User: How does a binder grip a mostly helical surface rich in glycine, alanine, valine and methionine, with few charges to pair with? My target is a hemerythrin domain-containing protein from an unclassified Streptomyces, and my binder is a nanobody.

Target: MAHTMFQREFGLMPALVRGVDPGDQERRRTVAEHIEIVTAPFLKHLHAGDTYLMPKLLQRARPQQHEMIRTAAGHLTQMETVTSDLLAVLGEWRLNGTSGHRLADFLDDLVARVKVHADLMEEHLIPLFDEHITTTEWVEMIGTEAAGMPTRIMPVSFGMMMYEADPALIDGMFAGMPADVRLVLKEVASKAFAAHSTTVHGTAAPPRARAGDQGARRAE

Starting nanobody: QVQLVESGGGLVQPGGSLRLSCAASGFTHVIITMGWYRQAPGKQRELVARFIPFIFKDYADSVKGRFTISGDNAKNTVYLQMNSLKPEDTAVYYCNAEVVSREDTEDVYDYWGQGTQVTVSS

The predicted pose of the binder on its target:
């Protein structure tokens, strides 16, 4: 679920950066802000996976599955490092417009890493999470990812996640919320994403990471 | 308009307890968070606790384990239970709501209460 959002948004970023005219400070700021909006939840997602989920999975899975789990955990650590380095270059580019080519190269590298990790998760680790991680633990991890997130980006961030998400997984994530509140929140998030995507990508319907996919996937 | 009214402040001895309340009214906007901030003399306003309804609670490190935020949806009220109070907790406590309009969903707006004084005298 979250991996689909990250694959889509990161996959679009190298072209966004390369497409900023050197003198267009307003466009640079818009693109830089978009990158920050996606990377903040991404870092929290990686950190929660690395510090909360992967250790539990290692404790609970059979020994023959440990190498695969450690490989996935290694991906998280590597992506945390690359994302941190990327953020330093992003800050430089936002401030003075230098290093845009380097930033786009970092984003290309991250896109490839996200793809490799998402494929491993989808093919092999989702069944392990289903077997070993409780619904309560998933909810706890999601709360941890939300903690400290600036409120002003929450509607857009939720809308980004919902764009390709299985509606059943979204409803499950907010099951404790009264149905009428949930509907209004979904409406607000969807509108926030549509407006943001129009500003950043030129369309409320940016290219999907999983064109034609029905979205039967579980939240990561 | 969203209107926030705090109550429950006062003077308390160290180790004591207080319970702050914040009643919200004027629901033309979608509430994203409700929470409590505090400002001691000469300091910047700081987050104490915030509550994303039905989802999670977020606390400043200095109050974890001592303060509890909770909500009462029937009364549109959020509470801050403050236990084991210390002189360092002395501040004006402000209720905050962060909201979004359904028409302009990219902008998040803040609403603030007038504040309630909490004094922990040694």
């Amino acid at each position: 679920m979250a991996h689909t959002m990250f694959q889509r948004e990161f996959g679009l970023m190298p072209a966004l950066v390369r497409g900023v005219d050197p003198g267009d400070q307003e466009r640079r700021r818009t693109v830089a802000e978009h990158i920050e909006i996606v990377t903040a939840p991404f870092l929290k997602h990686l950190h929660a996976g690395d510090t909360y989920l992967m250790p539990k999975l290692l404790q609970r899975a059979r020994p023959q599955q440990h190498e695969m789990i450690r490989t996935a955990a290694g991906h998280l650590t590597q992506m945390e490092t690359v994302t941190s380095d990327l953020l330093a270059v992003l800050g430089e580019w936002r401030l003075n417009g230098t290093s845009g080519h380097r930033l786009a190269d970092f984003l290309d590298d991250l896109v490839a890493r996200v793809k490799v990790h998402a494929d491993l998760m989808e093919e092999h680790l989702i069944p392990l999470f289903d077997e070993h991680i409780t619904t309560t633990e998933w909810v706890e991890m999601i709360g941890t990812e939300a903690a400290g997130m600036p409120t002003r980006i929450m509607p857009v961030s939720f809308g980004m996640m919902m764009y390709e998400a299985d509606p059943a997984l979204i409803d499950g994530m907010f099951a404790g919320m009264p149905a009428d509140v949930r509907l209004v929140l979904k409406e607000v998030a969807s509108k926030a994403f549509a407006a943001h995507s129009t500003t950043v990508h030129g369309t409320a319907a940016p290219p999907r990471a999983r064109a034609g996919d029905q979205g039967a996937r579980r939240a990561e | 308009q969203v209107q926030l009214v705090e109550s429950g402040g006062g003077l308390v001895q160290p180790g004591g307890s207080l319970r702050l309340s914040c009643a919200a009214s004027g629901f033309t906007h979608v509430i994203i968070t409700m929470g409590w901030y505090r400002q001691a003399p000469g300091k910047q306003r700081e987050l104490v606790a915030r509550f994303i309804p039905f989802i999670f609670k977020d606390y400043a490190d200095s109050v974890k384990g001592r303060f509890t935020i909770s909500g009462d949806n029937a009364k549109n009220t959020v509470y801050l239970q403050m236990n084991s109070l210390k002189p360092e907790d002395t501040a004006v406590y402000y209720c905050n709501a962060e909201v979004v309009s359904r028409e302009d969903t990219e902008d998040v707006y803040d609403y603030w209460g007038q504040g309630t004084q909490v004094t922990v005298s040694s």

Expert: Such surfaces generally call for close nonpolar packing and partners for buried polar groups. All structures and effects on binding here are computed, not measured. Numbering is sequential along each chain: residues cited up to 122 are the nanobody's, and higher ones the target's. Each design modifies the baseline, the best so far.

User: Does V30Y+F54I reduce affinity?

Expert: Yes, predicted affinity decreases. In the baseline, CDR1's Val30 touches the target's Val184 and Val188, while CDR2's Phe54 covers Met177, Pro178 and Val181. The variant cannot be placed reliably, so the cause is unclear.

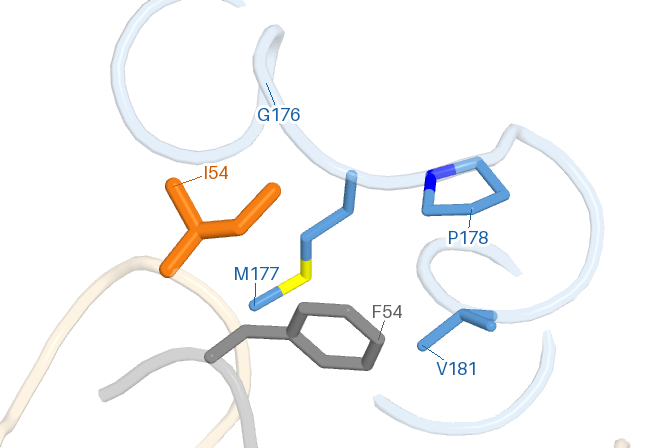
F54I near target Met177 and Pro178, with the old side chain gray, the new orange and target residues blue. Each close-up shows one of several predicted models, with close polar atoms joined by dashes; the text follows the consensus of the predictions, so the two can differ.

User: Does R50Y+P53Y strengthen or weaken the complex?

Expert: It weakens the modelled complex. In CDR2, Arg50 originally hydrogen-bonds to Thr151, and Pro53 grazes Met177. Losing that bond or adding bulky rings could hurt, but no dependable structure settles it.

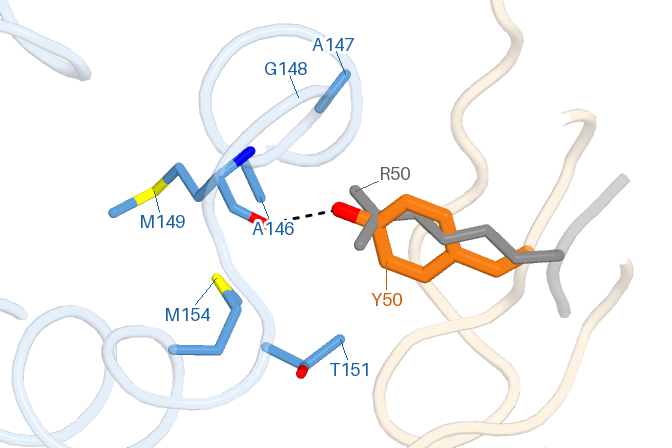
R50Y near target Met149 and Thr151.

User: Would V100M+T105F outcompete the baseline?

Expert: No, it is predicted to lose. In CDR3, Val100 and Thr105 both meet Val188, and Thr105 also touches Lys191 and hydrogen-bonds to Ala192's backbone. Phenylalanine lacks threonine's hydroxyl, though where either replacement sits is uncertain.

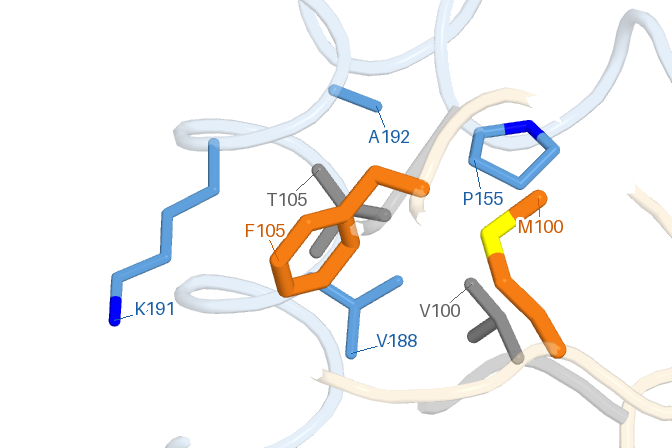
V100M+T105F near target Val188, Lys191 and Ala192.

User: If V30F+I52V+R102V were the only difference, would binding remain the same?

Expert: No, predicted binding increases, making this the baseline. Phe30 adds Val181 and Leu185 to valine's contacts, plausibly covering that nonpolar helix face better. CDR2's Val52 still meets Met154. CDR3's Val102 trades a salt bridge with Glu187 for packing against Glu187 and Val188, keeping a backbone hydrogen bond to Lys191. No single change can take the credit.

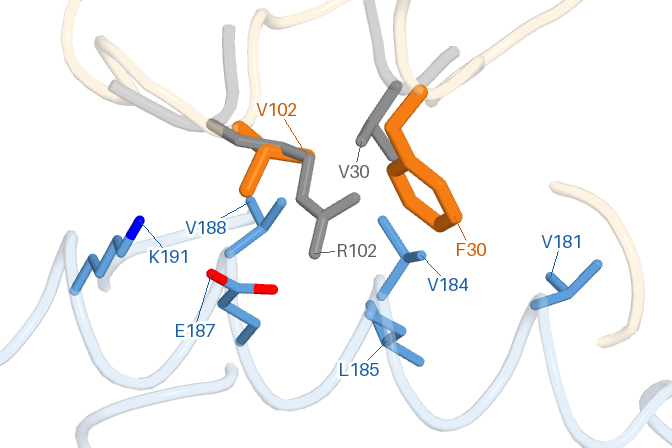
V30F+R102V near target Val181, Leu185 and Glu187.

User: Does F54G+D58K lower affinity?

Expert: Yes, it lowers computed affinity. Glycine leaves only glancing contacts where the ring covered Met177 and Pro178. CDR2's Lys58 still touches Ala147 but loses aspartate's hydrogen bond to Gly148's backbone. Either loss might matter.

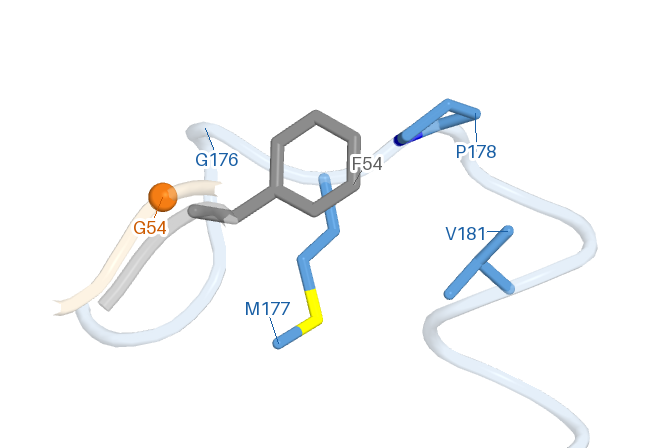
F54G near target Met177 and Pro178.

User: Is F30L+P53N+V100I deleterious to binding?

Expert: Yes, severely so in the prediction. Leu30 loses Val181, polar Asn53 meets nonpolar Phe158, and residue 100 moves from Val188 to Pro155. The nanobody shifts, and Arg50 loses its hydrogen bonds to Met149's backbone and Thr151, which may explain the large drop.

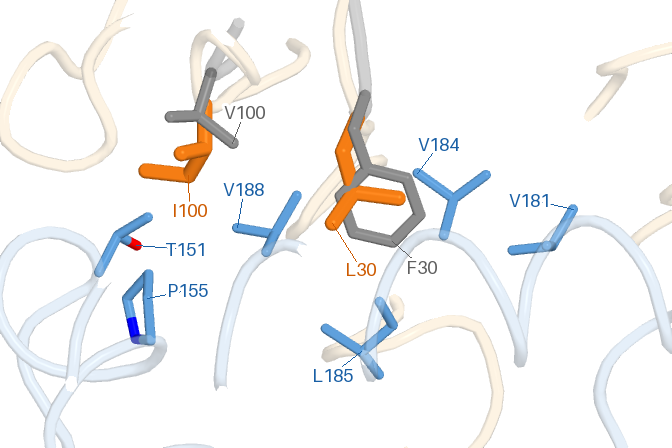
F30L+V100I near target Pro155, Val181 and Val188.

User: Does F56Y+D58K reduce affinity?

Expert: Yes, modelled affinity falls. In CDR2, Tyr56 keeps Ala146 but exchanges Met154 for Gly143 and Ala147; its hydroxyl may suit this nonpolar patch poorly. Lys58 has no lasting contact, and Arg50's bond to Met149 disappears.

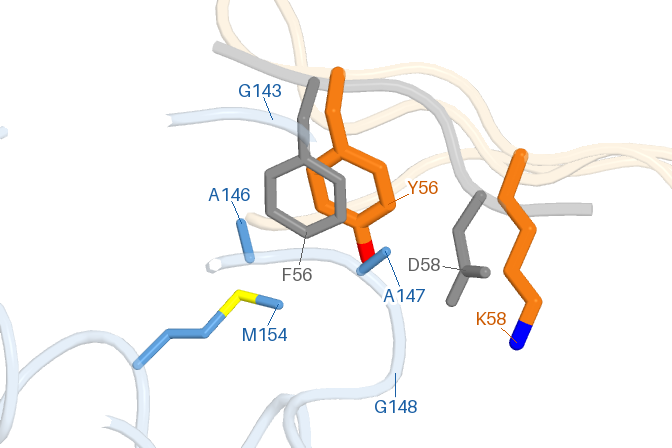
F56Y+D58K near target Ala146, Ala147 and Met154.

User: Does T105P+V108L strengthen or weaken the complex?

Expert: It is predicted to strengthen it, and both changes carry forward. Pro105 keeps threonine's contacts with Val188, Lys191 and Ala192, perhaps while stiffening CDR3. The longer Leu108, in the same loop, reaches Thr151 as well as Arg152.

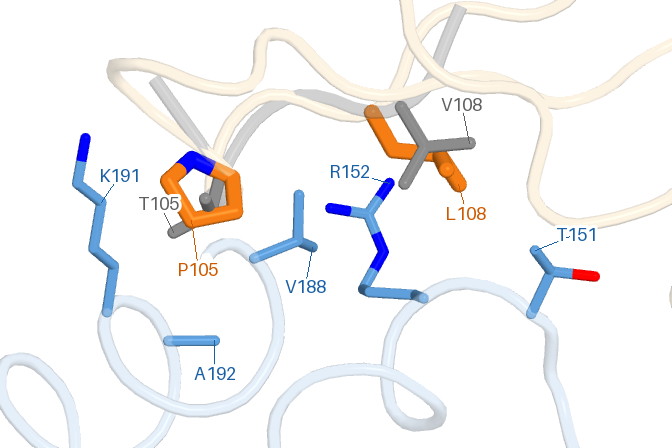
T105P+V108L near target Thr151, Arg152 and Ala192.

User: Would F30L+E106H outcompete the baseline?

Expert: No, it is expected to lose. Leu30 again falls short of Val181, suggesting that the ring's reach matters, but CDR3's His106 also gives up glutamate's contact with Ala195.

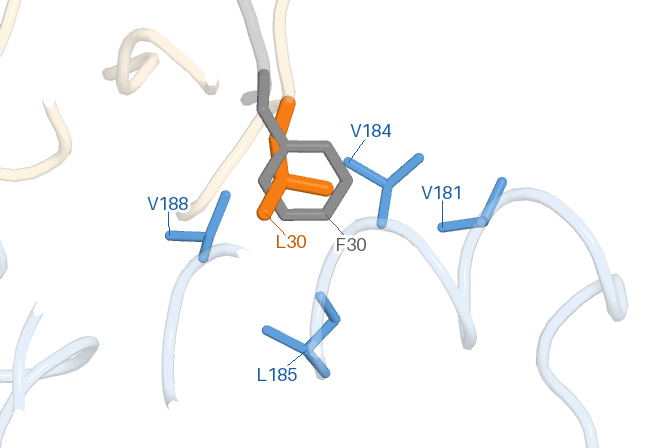
F30L near target Val181 and Leu185.

User: With only F54V+E98I changed, would binding stay the same?

Expert: No, predicted binding drops sharply. CDR3's Ile98 cannot reproduce glutamate's hydrogen bond to Thr151 and loses touch with the target. The nanobody repositions, with Val54 against Ile142, Ala146, Phe158 and Met173 instead of Met177 and Pro178. Glu98 may help fix the orientation.

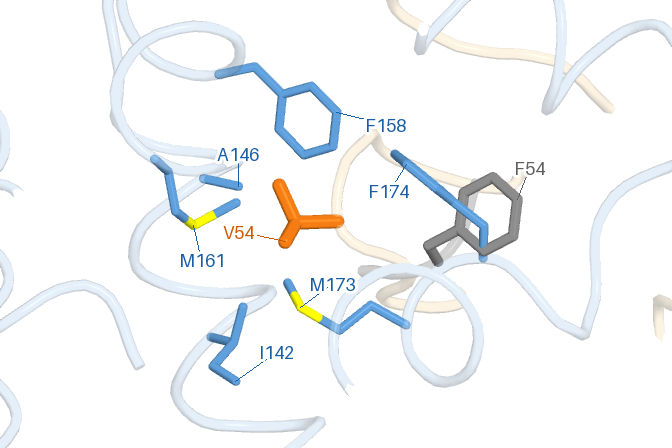
F54V near target Phe158 and Met173, with the old binder laid onto the new pose.

User: Does D58L+S101D+E106S reduce affinity?

Expert: No, computed affinity is about level, and the baseline stays. Leu58 only brushes Ala147 and loses the Gly148 bond, Ser106 leaves Ala195, and CDR3's position 101 has no stable contact either way. The lost contacts may be dispensable, or offset by Arg50's new bond to Ala147's backbone.

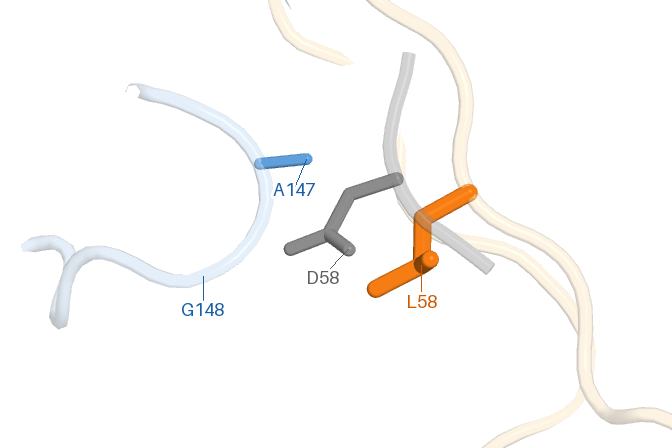
D58L near target Ala147 and Gly148.

User: Is F54V+L108I deleterious?

Expert: Yes, it is predicted to be. Val54 touches Gly176 and Met177 but misses Pro178, while Ile108 keeps Arg152 but misses Thr151. Both remain hydrophobic, so size and branching seem to count.

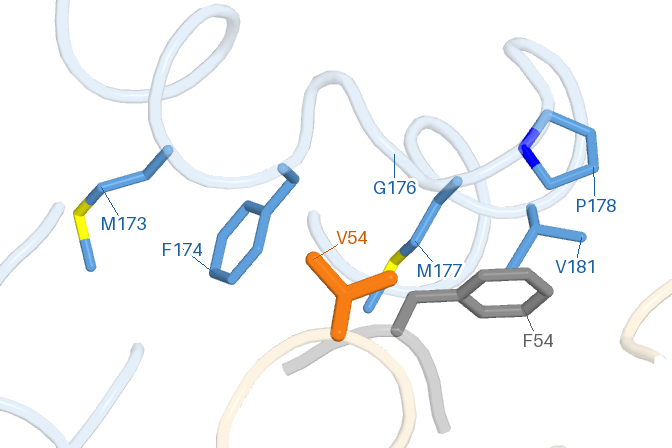
F54V near target Gly176, Met177 and Pro178.

User: Does R50F+F54L+D58S lower affinity?

Expert: Yes, predicted affinity falls steeply. It replaces the residues that hydrogen-bond to Gly148, Met149 and Thr151, along with the ring on Met177 and Pro178. With no trustworthy placement, the new contacts are unknown.

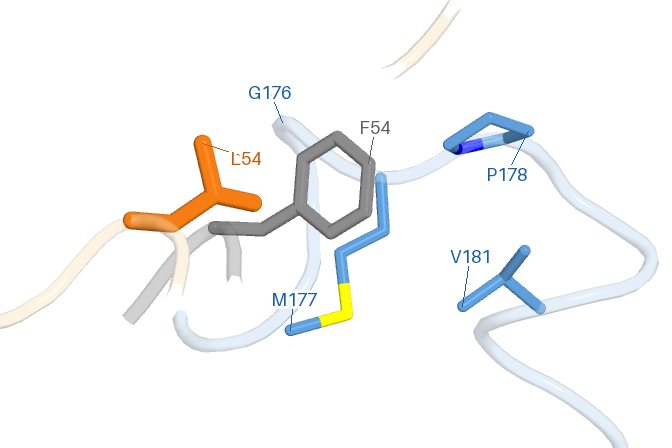
F54L near target Met177 and Pro178.

User: Does I32L+P53L+F56W strengthen or weaken the complex?

Expert: It strengthens the modelled complex and becomes the baseline. Where proline grazed Met177, Leu53 nestles among Phe158, Phe174, Met177 and Leu185. Trp56 leaves Met154 but spans from Gly143, Ala146 and Ala147 to Met173 and Phe174. CDR1's Leu32 keeps Thr151 and swaps Met154 for Pro155. Fuller hydrophobic burial plausibly outweighs Phe54 losing Met177 and Pro178.

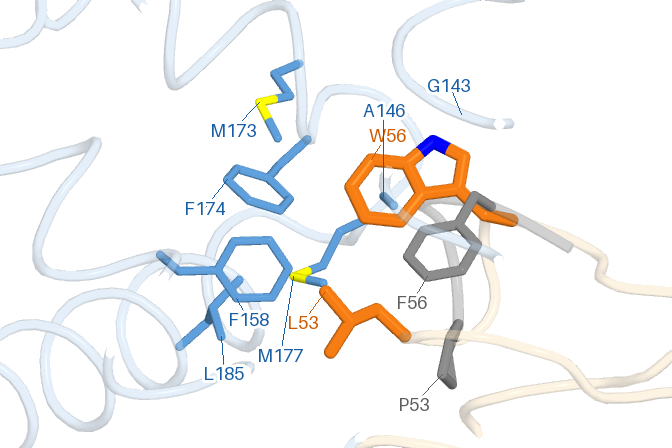
P53L+F56W near target Phe158, Met173 and Phe174.

User: Would I55A+D58L outcompete the baseline?

Expert: Yes, it is predicted to, and it becomes the baseline. CDR2's Ala55 keeps Met177 but releases Phe174 and Gly176; Leu58 touches Ala147, as aspartate did. Phe54 regains Pro178, Phe30 regains Val188, and Leu53 trades Phe174 for Val181. A smaller residue at 55 may let its neighbours settle, though neither change is isolated.

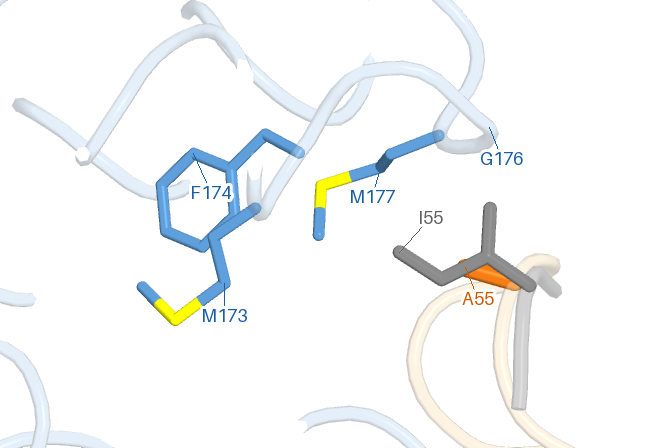
I55A near target Phe174 and Met177.

User: If T33V+L58P+E98Y were the only difference, would binding hold steady?

Expert: No, computed binding decreases. CDR1's Val33 keeps Met154 but loses Thr151, and Tyr98 touches Thr151 without glutamate's hydrogen bond. Pro58 still meets Ala147, yet Arg50 loses its bonds to the target's backbone. A thinner polar network is a likely cause.

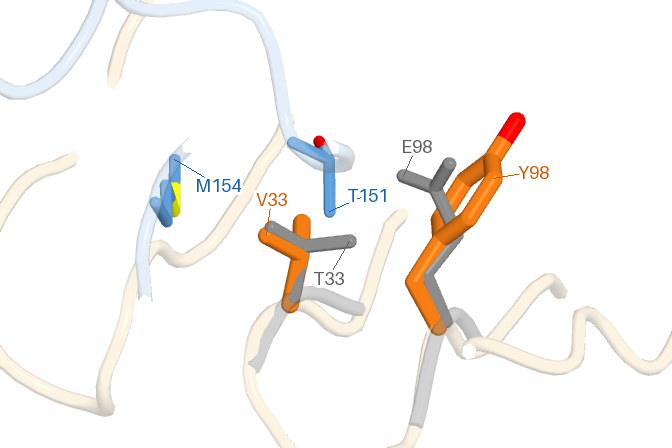
T33V+E98Y near target Thr151 and Met154.

User: Does F30L+L32I+L53V reduce affinity?

Expert: Yes, it reduces predicted affinity. Leu30 loses Val181, Ile32 loses Pro155, and Val53 loses Phe158 and Leu185. Together they appear to underfill the nonpolar surface.

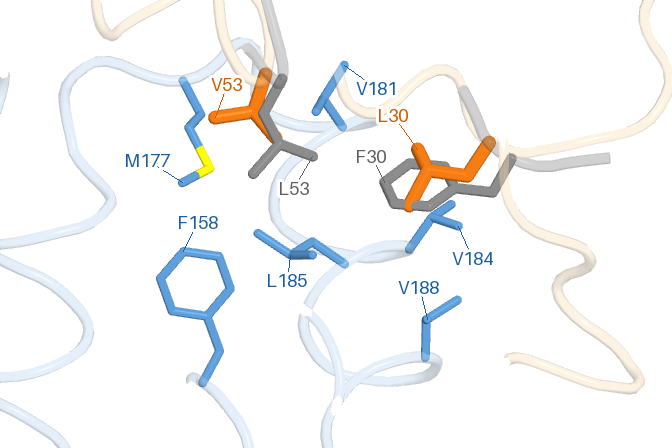
F30L+L53V near target Phe158, Val181 and Leu185.

User: Which design comes out best overall?

Expert: The one carrying V30F+I32L+I52V+P53L+I55A+F56W+D58L+R102V+T105P+V108L. It is predicted to bind far better than the start, with a confidently modelled interface.

Final nanobody: QVQLVESGGGLVQPGGSLRLSCAASGFTHFILTMGWYRQAPGKQRELVARFVLFAWKLYADSVKGRFTISGDNAKNTVYLQMNSLKPEDTAVYYCNAEVVSVEDPEDLYDYWGQGTQVTVSS

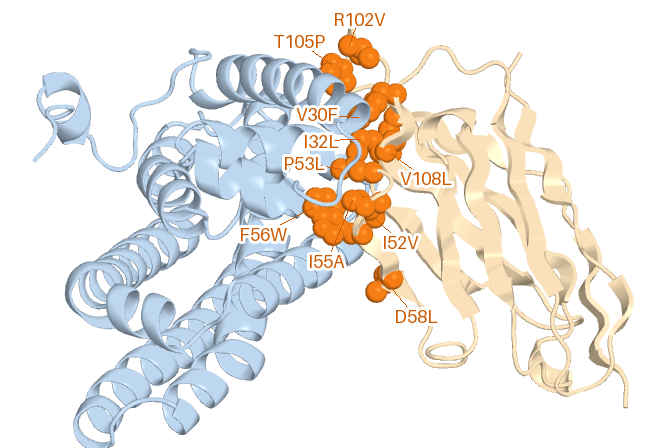
The final complex, with the target pale blue, the nanobody pale orange and side chains that differ from the start as orange spheres.

User: What does this target want from a binder?

Expert: The predictions favor well-fitted hydrophobic side chains around a polar anchor. The nanobody's Phe30 covers the target helix from Val181 to Val188, Leu53 and Trp56 fill in around Phe158 and Met177, and Phe54 rests on Pro178. Arg50 and Glu98 hydrogen-bond to Thr151, with Leu32, Thr33 and Leu108 packed around it. Compact residues suit positions 52, 55, 102 and 105, while 58 accepts leucine.

Designs fare worse in the predictions when they replace Arg50 or Glu98, shrink the rings at 30 or 54, or put lysine at 58. Since the changes always come in groups, each of these preferences is an inference.